A minibinder against a bacterial DUF6036 domain-containing protein

The binder covers a mostly helical surface of the DUF6036 domain-containing protein, where exposed leucines and an alanine lie among acidic side chains and short loops. All structures and binding outcomes here are computed from models of the interface, not measured.

Target sequence: MSITPAAVEVIRALSAVLPRFGPWYLFGAQAVIAFGVPRLSADVDVTLRLAPESRHAFIDDMKAAAFELRAGDAELVRLTSVLPFVHSPTGMPVDVVLAGSGLEDEFLQRARPIRLEDVQVPTIDPEDLVIAKILAGRPKDLDDARGLWRIHGARLDAVRIRRVLQLLEDALAQNDLVPVFEEIQRHV

Starting binder, 63 residues: MTLEEFKEKWGEKFKYDSKSFFLTDALADLAEIISLEKAKEIFRKAKKNGSDNFLEVLDEYLK

Modelled complex:
């Protein structure tokens, strides 16, 4: 299963806007598909390092590229780290996650381009995608993490994955991320 | 950084930011001010009371 034409259209449109504002990467289910895990996805997720003073210009340029902000309270949108859009021609939801942490800066540094038709798309490393999927923790996210580990696990740094998940457990006051990864390692 | 700078940098994010990744930076910053073990204890207590209570938990712990 491959990324649909509608998703490629959305990612191409994003590739025309996002580089003007900062480093970015594709992640989420589209990246999972790109790394060879069969599944369907009807949305696009990207992370962008966006300067706070550029937020208005970013939203305007996105609108000019046919991405409408699905805004609720404008003050809450200003304070949050996720800008939800819809691409009007396709109806496809697009979440732009605003990078604001050392881990996300690390993910940005580690991102590598993939080719989608005529575009080179900076994309989250599969190792970091496993981390993000375990953090998300829904059944479909854990299925994605299992698929990624099955295909790519031999080339991924399990020690780094465990260390980052432990850091997240400490910061979230949780104890369930590392055990999930250890179960994934045992069963794939 | 100082404790006041920490509160200024992170206070709004604890209340409004739905994303979890910033918490790893906040933990690291607090650990530099006091210690990793104390910072972890504060984060555990704040989770029990909800993230919008973080600054209250921090002030109580440091009394």
């Amino acid at each position: 299963m491959s990324i649909t034409p509608a998703a490629v259209e959305v990612i191409r449109a994003l590739s025309a806007v996002l580089p003007r504002f900062g480093p970015w990467y594709l992640f989420g289910a589209q990246a999972v598909i790109a790394f060879g895990v069969p599944r369907l996805s009807a949305d696009v997720d990207v992370t962008l390092r966006l300067a706070p003073e550029s937020r208005h210009a970013f939203i305007d340029d996105m609108k000019a590229a046919a991405f409408e902000l699905r805004a609720g309270d404008a003050e809450l949108v200003r304070l949050t780290s996720v800008l939800p859009f819809v691409h009007s021609p396709t109806g496809m939801p697009v979440d732009v996650v605003l990078a604001g942490s050392g881990l996300e800066d690390e993910f940005l540094q580690r991102a590598r381009p993939i080719r989608l038709e005529d575009v080179q798309v900076p994309t989250i490393d599969p190792e970091d995608l496993v981390i993000a999927k375990i953090l998300a923790g829904r059944p479909k996210d854990l299925d994605d993490a299992r698929g990624l580990w099955r295909i790519h696990g031999a080339r991924l740094d399990a020690v780094r994955i465990r260390r980052v998940l432990q850091l997240l457990e400490d910061a979230l006051a949780q104890n369930d991320l590392v055990p999930v990864f250890e179960e994934i390692q045992r069963h794939v | 950084m100082t404790l006041e700078e920490f509160k200024e940098k992170w206070g709004e994010k604890f209340k409004y930011d739905s994303k979890s990744f910033f918490l790893t930076d906040a933990l690291a910053d607090l650990a530099e001010i006091i210690s990793l073990e104390k910072a972890k204890e504060i984060f555990r207590k704040a989770k029990k009371n909800g993230s919008d209570n973080f600054l209250e938990v921090l002030d109580e712990y440091l009394k």

The binder's second helix runs across the target, with F21 against the hydrophobic patch around target L103 and F107, and L27 over target D170 and A171. The third helix adds contacts from target D170 to A173. Each design is made from the baseline, the best design so far, and compared with it.

Design 1. Binder S18 lies in the loop before the second helix and has no consistent contact with the target. Would S18Y change how the binder binds? Result: No, predicted binding is essentially the same. The tyrosine only grazes target L172, apparently burying too little of its ring to matter. The baseline stays.

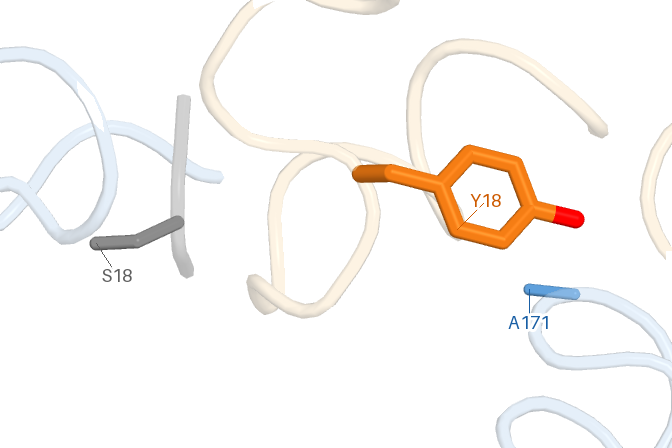
S18Y near target A171, with the old binder laid onto the new pose; close-ups show the old side chain in gray, the new one in orange and target residues in blue. In every panel, a dashed line is a polar contact in that particular model; a bond that most other predictions lack is treated as absent in the text.

Design 2. Binder T24, in the second helix, rests against target L103, L167 and L168. Is binding enhanced by T24V? Result: Yes, it is enhanced in the model. Valine meets the same leucines and has nearly the shape of threonine, with a methyl in place of the hydroxyl. It probably gains by keeping the fit while removing a polar group from greasy surroundings. T24V joins the baseline.

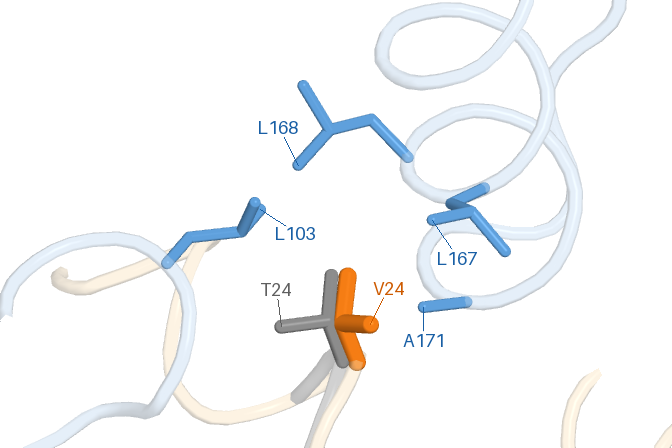
T24V with target L103, L167, L168 and A171.

Design 3. Binder K19, in the loop, forms a salt bridge with target E104. Binder D25, in the second helix, sits against target S101 and hydrogen-bonds to the backbone of G102. Is K19Y/D25N a gain or a loss for binding? Result: Seemingly a large loss, as predicted, with no reliable placement of the binder. The pair removes a charge from each of these polar contacts, but the blame cannot be divided between the substitutions. Neither is kept.

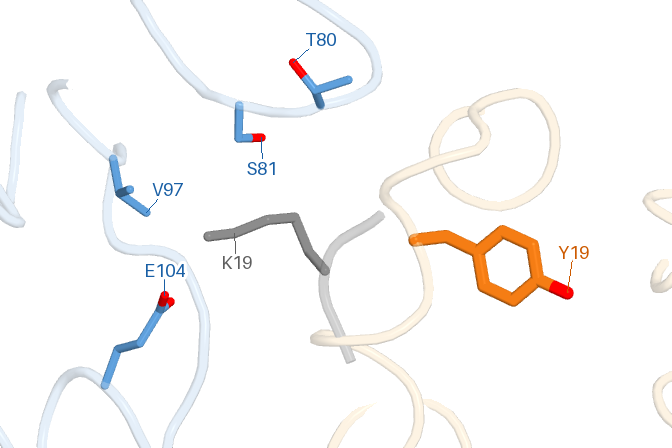
K19Y with target T80, S81, V97 and E104, the variant laid onto the earlier design's pose.

Design 4. In the current baseline, binder S18 brushes target L79 and T80. What is the likely effect of S18T? Result: A predicted gain in binding. The threonine makes no lasting contact with the target, so contacts do not explain the gain, though its branched side chain might influence the loop's shape. S18T is carried forward.

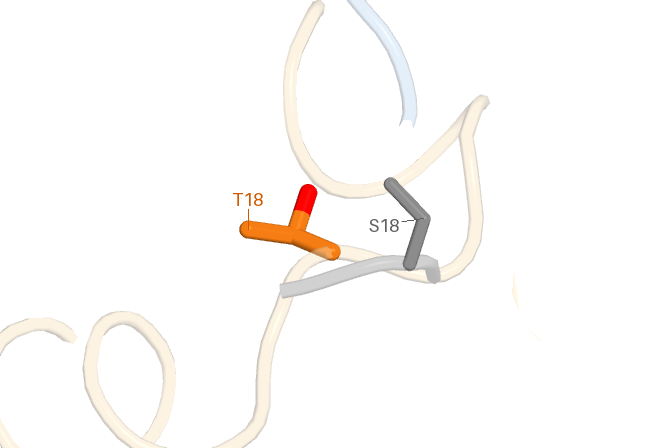
S18T, with the old binder laid onto the new pose and no target residue close enough to draw.

Design 5. Binder V24 now nestles against target L167, L168 and A171. If we swap in V24I, does the binder hold on any differently? Result: Yes, it is predicted to lose much of its hold, and the model cannot settle on a binding position. Isoleucine is also hydrophobic and branched, but one carbon larger, which suggests the site has no room to spare. Valine stays.

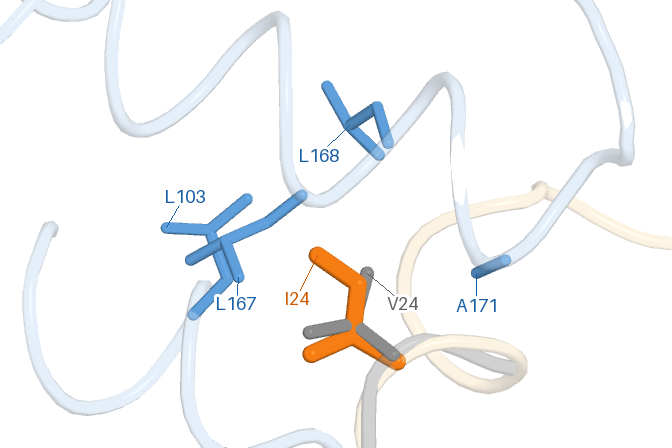
V24I with target L103, L167, L168 and A171.

Design 6. Binder F21, near the start of the second helix, lies against target L103, E104, F107, L135 and L168. Would F21Y bind any differently from the baseline? Result: Yes, more strongly, by prediction. Tyrosine keeps the aromatic ring and the same neighbors. Its hydroxyl may suit a polar edge of the patch, but no new hydrogen bond appears to account for the gain. F21Y enters the baseline.

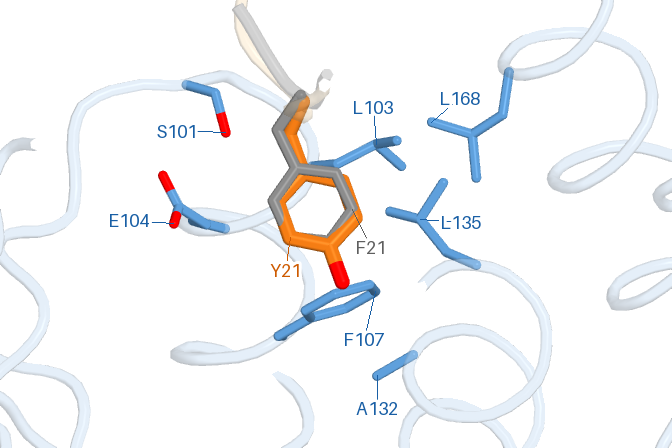
F21Y with target S101, L103, E104, F107, A132, L135 and L168.

Design 7. Binder F43 reaches from the third helix to target A171. Does F43M enhance binding? Result: No, computed binding is diminished. Methionine only skims target D170, A171 and A173. In this baseline, the flexible chain seems to cover the alanine less well than the ring does. Phenylalanine is retained.

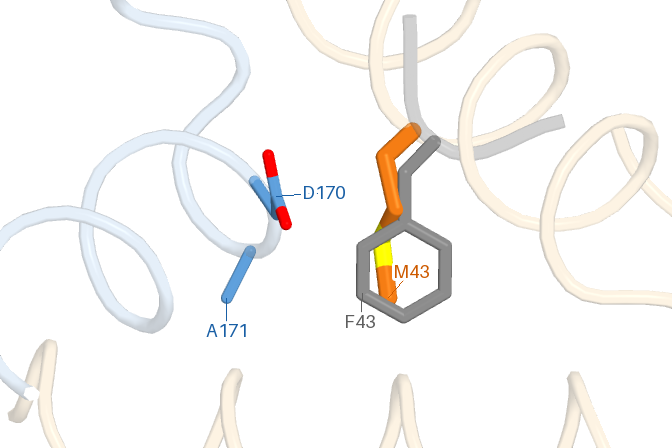
F43M with target D170 and A171.

Design 8. Binder D25 still contacts target S101 and hydrogen-bonds to the G102 backbone. Would you call D25Q a gain or a loss? Result: The prediction is a large loss, with no trustworthy model of the complex. Glutamine is longer and neutral. A backbone partner cannot move much to meet a new side chain, so aspartate's short reach and strongly accepting carboxylate probably both matter. D25 remains.

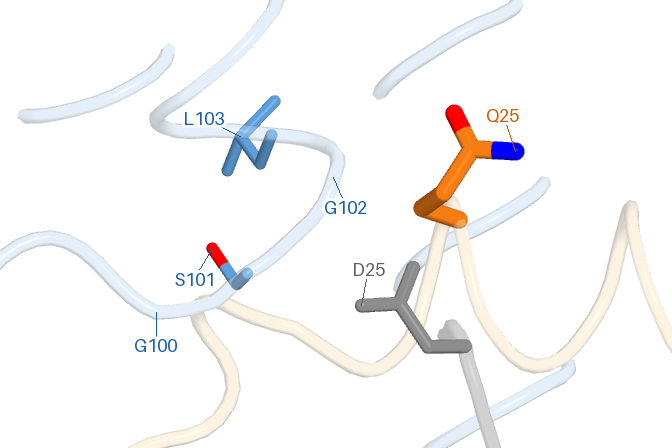
D25Q with target G100, S101, G102 and L103.

Design 9. Binder L27, in the second helix, covers target D170 and A171, while binder R44, in the third, leans on target A173. What is L27A/R44Y likely to do? Result: A large predicted loss in binding, leaving the binder's position uncertain. Alanine would strip away hydrophobic cover, and tyrosine would put a rigid ring where a flexible chain lies. Either or both could be responsible, and both are dropped.

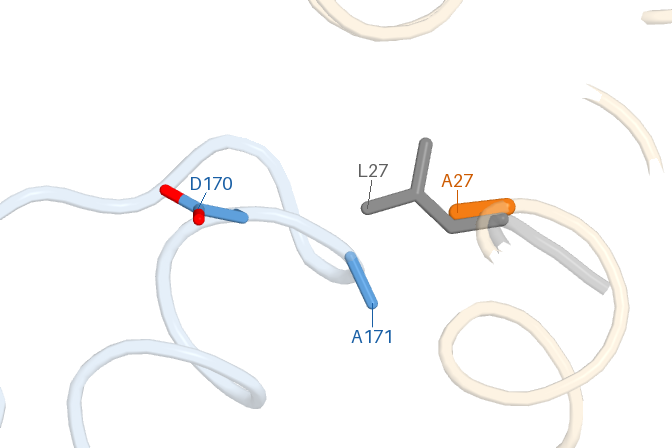
L27A with target D170 and A171, the variant laid onto the earlier design's pose.

Design 10. Binder V24 occupies the space beside target L167, L168 and A171. With V24G, does the binder's hold change? Result: Yes, the modelled hold is far weaker, and no dependable complex emerges. Glycine leaves that space empty and tends to destabilize a helix, so both packing and fold may suffer. The baseline is unchanged.

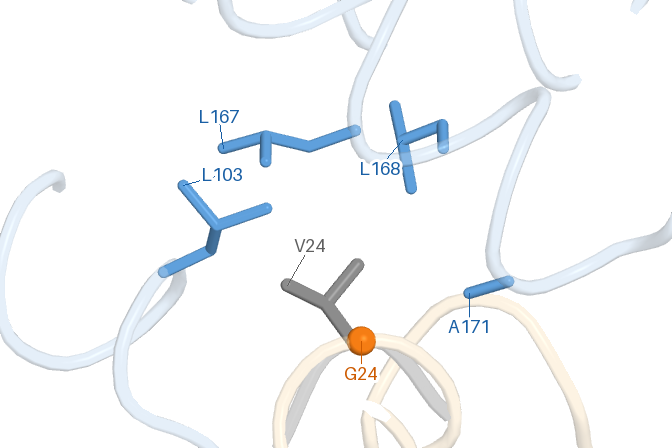
V24G with target L103, L167, L168 and A171, the variant laid onto the earlier design's pose.

Design 11. Binder E12, in the first helix, has no regular contact with the target, while binder D25 engages target S101 and the G102 backbone. Would E12K/D25S alter binding relative to the baseline? Result: Yes, binding is predicted to be much weaker, without a convincing placement. Losing the aspartate is the likelier cause, given D25Q, although the charge reversal at position 12 is not tested alone. Neither substitution is kept.

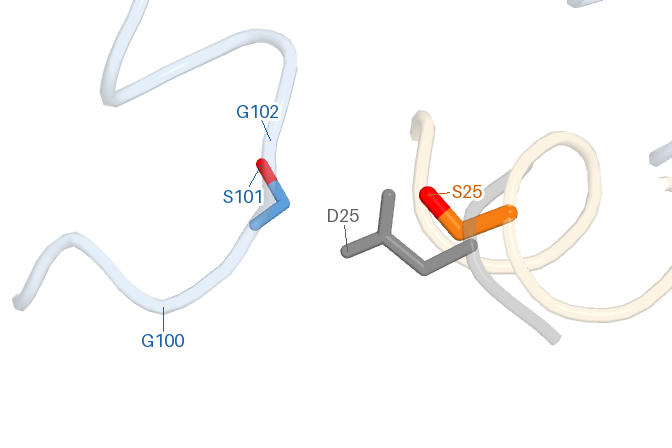
D25S with target G100, S101 and G102, the variant laid onto the earlier design's pose.

Design 12. Binder V24 again starts against target L167, L168 and A171. Is binding improved by V24A? Result: No, it is diminished in the model. Alanine reaches only L167, and new contacts from binder F22 to target G100 and S101 do not make up the difference. Alanine seems to underfill the site, though less harmfully than glycine. V24 stays.

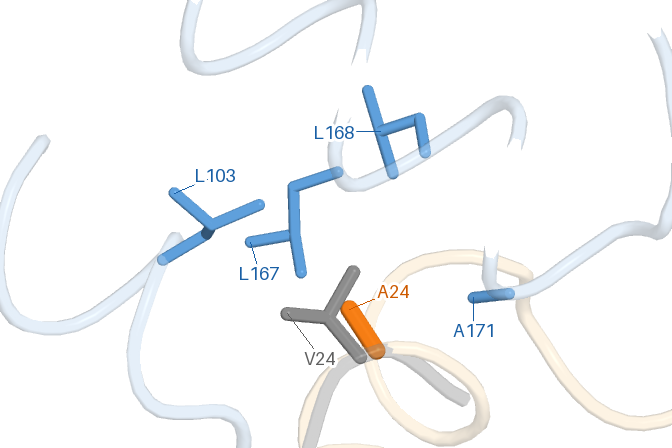
V24A with target L103, L167, L168 and A171.

Design 13. In this baseline, binder K19 makes only glancing contact with target L135 and L172. Does K19N count as a gain or a loss? Result: Seemingly a gain in predicted binding. Asparagine hydrogen-bonds to target E104. A short polar side chain may fit this loop better than a long, mobile lysine, whether or not that bond is the cause. K19N is adopted.

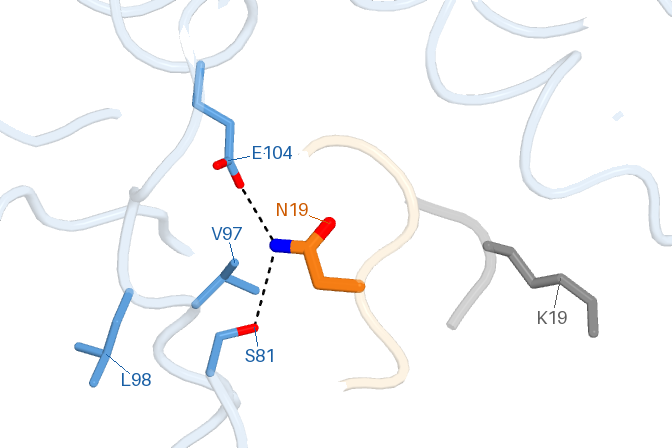
K19N with target S81, V97, L98 and E104, the old binder laid onto the new pose.

Design 14. Binder L27 lies over target D170 and A171. What effect should we expect from L27H? Result: A computed loss in binding. Histidine touches the same residues, but binder K40 no longer rests against target D170. The polar ring probably covers the alanine's methyl less favorably and may disturb the nearby lysine. Leucine is kept.

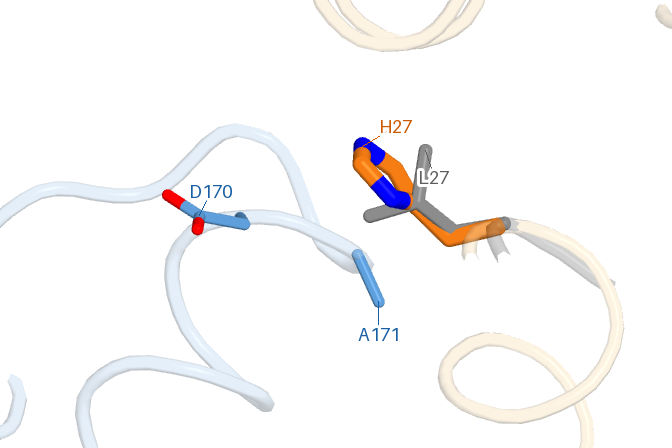
L27H with target D170 and A171.

Design 15. Binder Y21 sits among target L103, E104, F107, L135 and L168. If we swap in Y21Q, does the binder grip any differently? Result: Yes, its predicted grip is far weaker, and the model finds no secure position for it. Glutamine offers a polar tip but no ring, suggesting that this patch needs the broad nonpolar face shared by phenylalanine and tyrosine. Y21 remains.

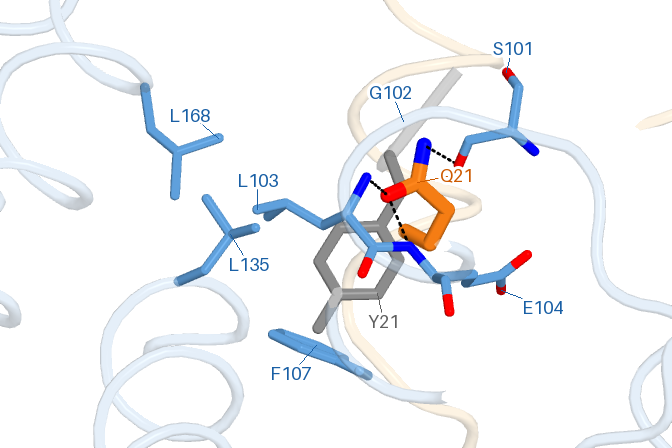
Y21Q with target S101, G102, L103, E104, F107, L135 and L168.

Design 16. Binder S51, in the loop after the third helix, makes no sustained contact with the target. Would S51W leave binding any different? Result: Yes, it is predicted to be stronger. Tryptophan reaches target L172, and its large ring probably buries hydrophobic surface that serine is too small to cover. S51W joins the baseline.

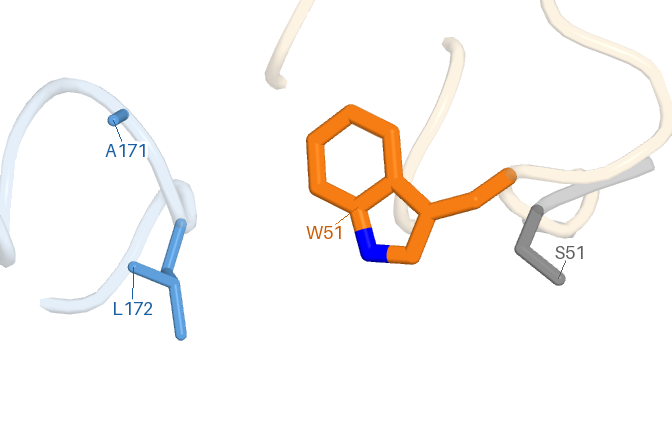
S51W with target A171 and L172.

Design 17. Binder L23, in the second helix, and binder F43, in the third, both touch target A171. Is binding enhanced by L23K/F43M? Result: Yes, modelled binding is enhanced. K23 lies along target A171 and L172, presumably using its hydrocarbon stem, and M43 rests on A171. Binder K47 also gains a hydrogen bond to the target's A173 backbone. F43M alone was unfavorable in an earlier baseline and L23K is not tested alone, so the credit belongs to the pair in this setting. Both are carried forward.

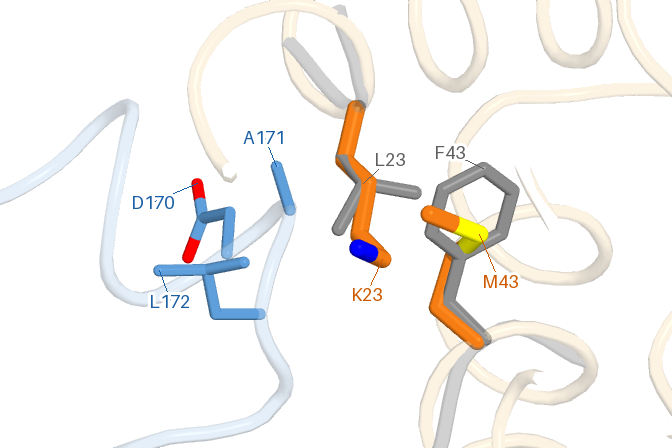
L23K/F43M with target D170, A171 and L172.

Design 18. Binder N19 hydrogen-bonds to target E104. On balance, is N19S a gain or a loss? Result: Seemingly neither; the prediction is a wash. Serine gives up the bond and just brushes target S81, while binder S20 gains contact with target L135 and binder K23 loses contact with target A171. The bond to E104 appears dispensable, or is offset by these shifts. The baseline keeps N19.

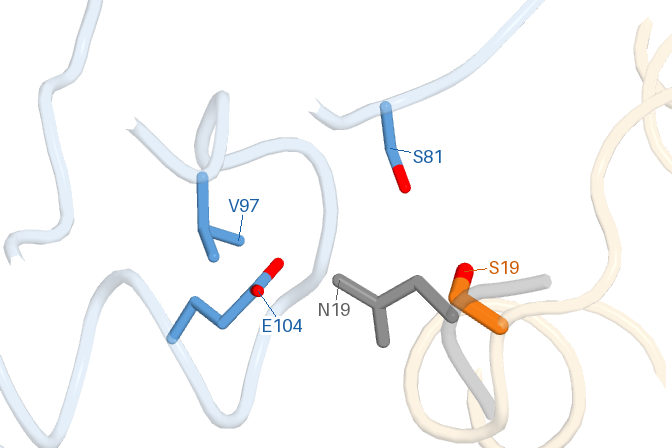
N19S with target S81, V97 and E104.

The best overall is design 17, carrying S18T/K19N/F21Y/L23K/T24V/F43M/S51W. It is predicted to bind far better than the starting binder, and its interface is modelled with confidence.

Final binder: MTLEEFKEKWGEKFKYDTNSYFKVDALADLAEIISLEKAKEIMRKAKKNGWDNFLEVLDEYLK

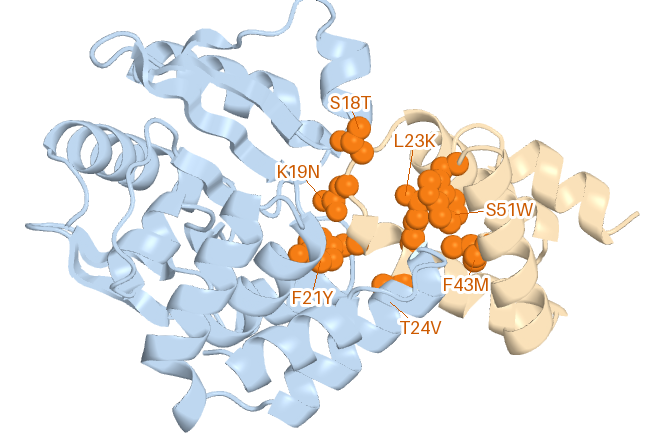
The whole final complex, with the target in pale blue, the binder in pale orange and side chains that differ from the start as orange spheres.

The predictions favor an interface carried by the binder's second helix. Position 21 needs an aromatic ring against target L103, F107, L135 and L168, with tyrosine preferred. Position 24 needs a closely fitted hydrophobic side chain beside target L167, L168 and A171, and valine is the best of those tried. Position 25 favors aspartate against the target's G102 backbone, and position 27 favors leucine over target D170 and A171.

Around that core, the models favor tryptophan at binder position 51 to cover target L172, K23 together with M43 over target A171, threonine at 18 and a short polar residue at 19. Binder K40 adds a salt bridge to target D170, and K47 a hydrogen bond to the A173 backbone, though neither lysine is substituted here. The changes the predictions disfavor are removing the ring at 21, enlarging or shrinking the valine at 24, replacing the aspartate at 25, putting histidine at 27, and making F43M on its own.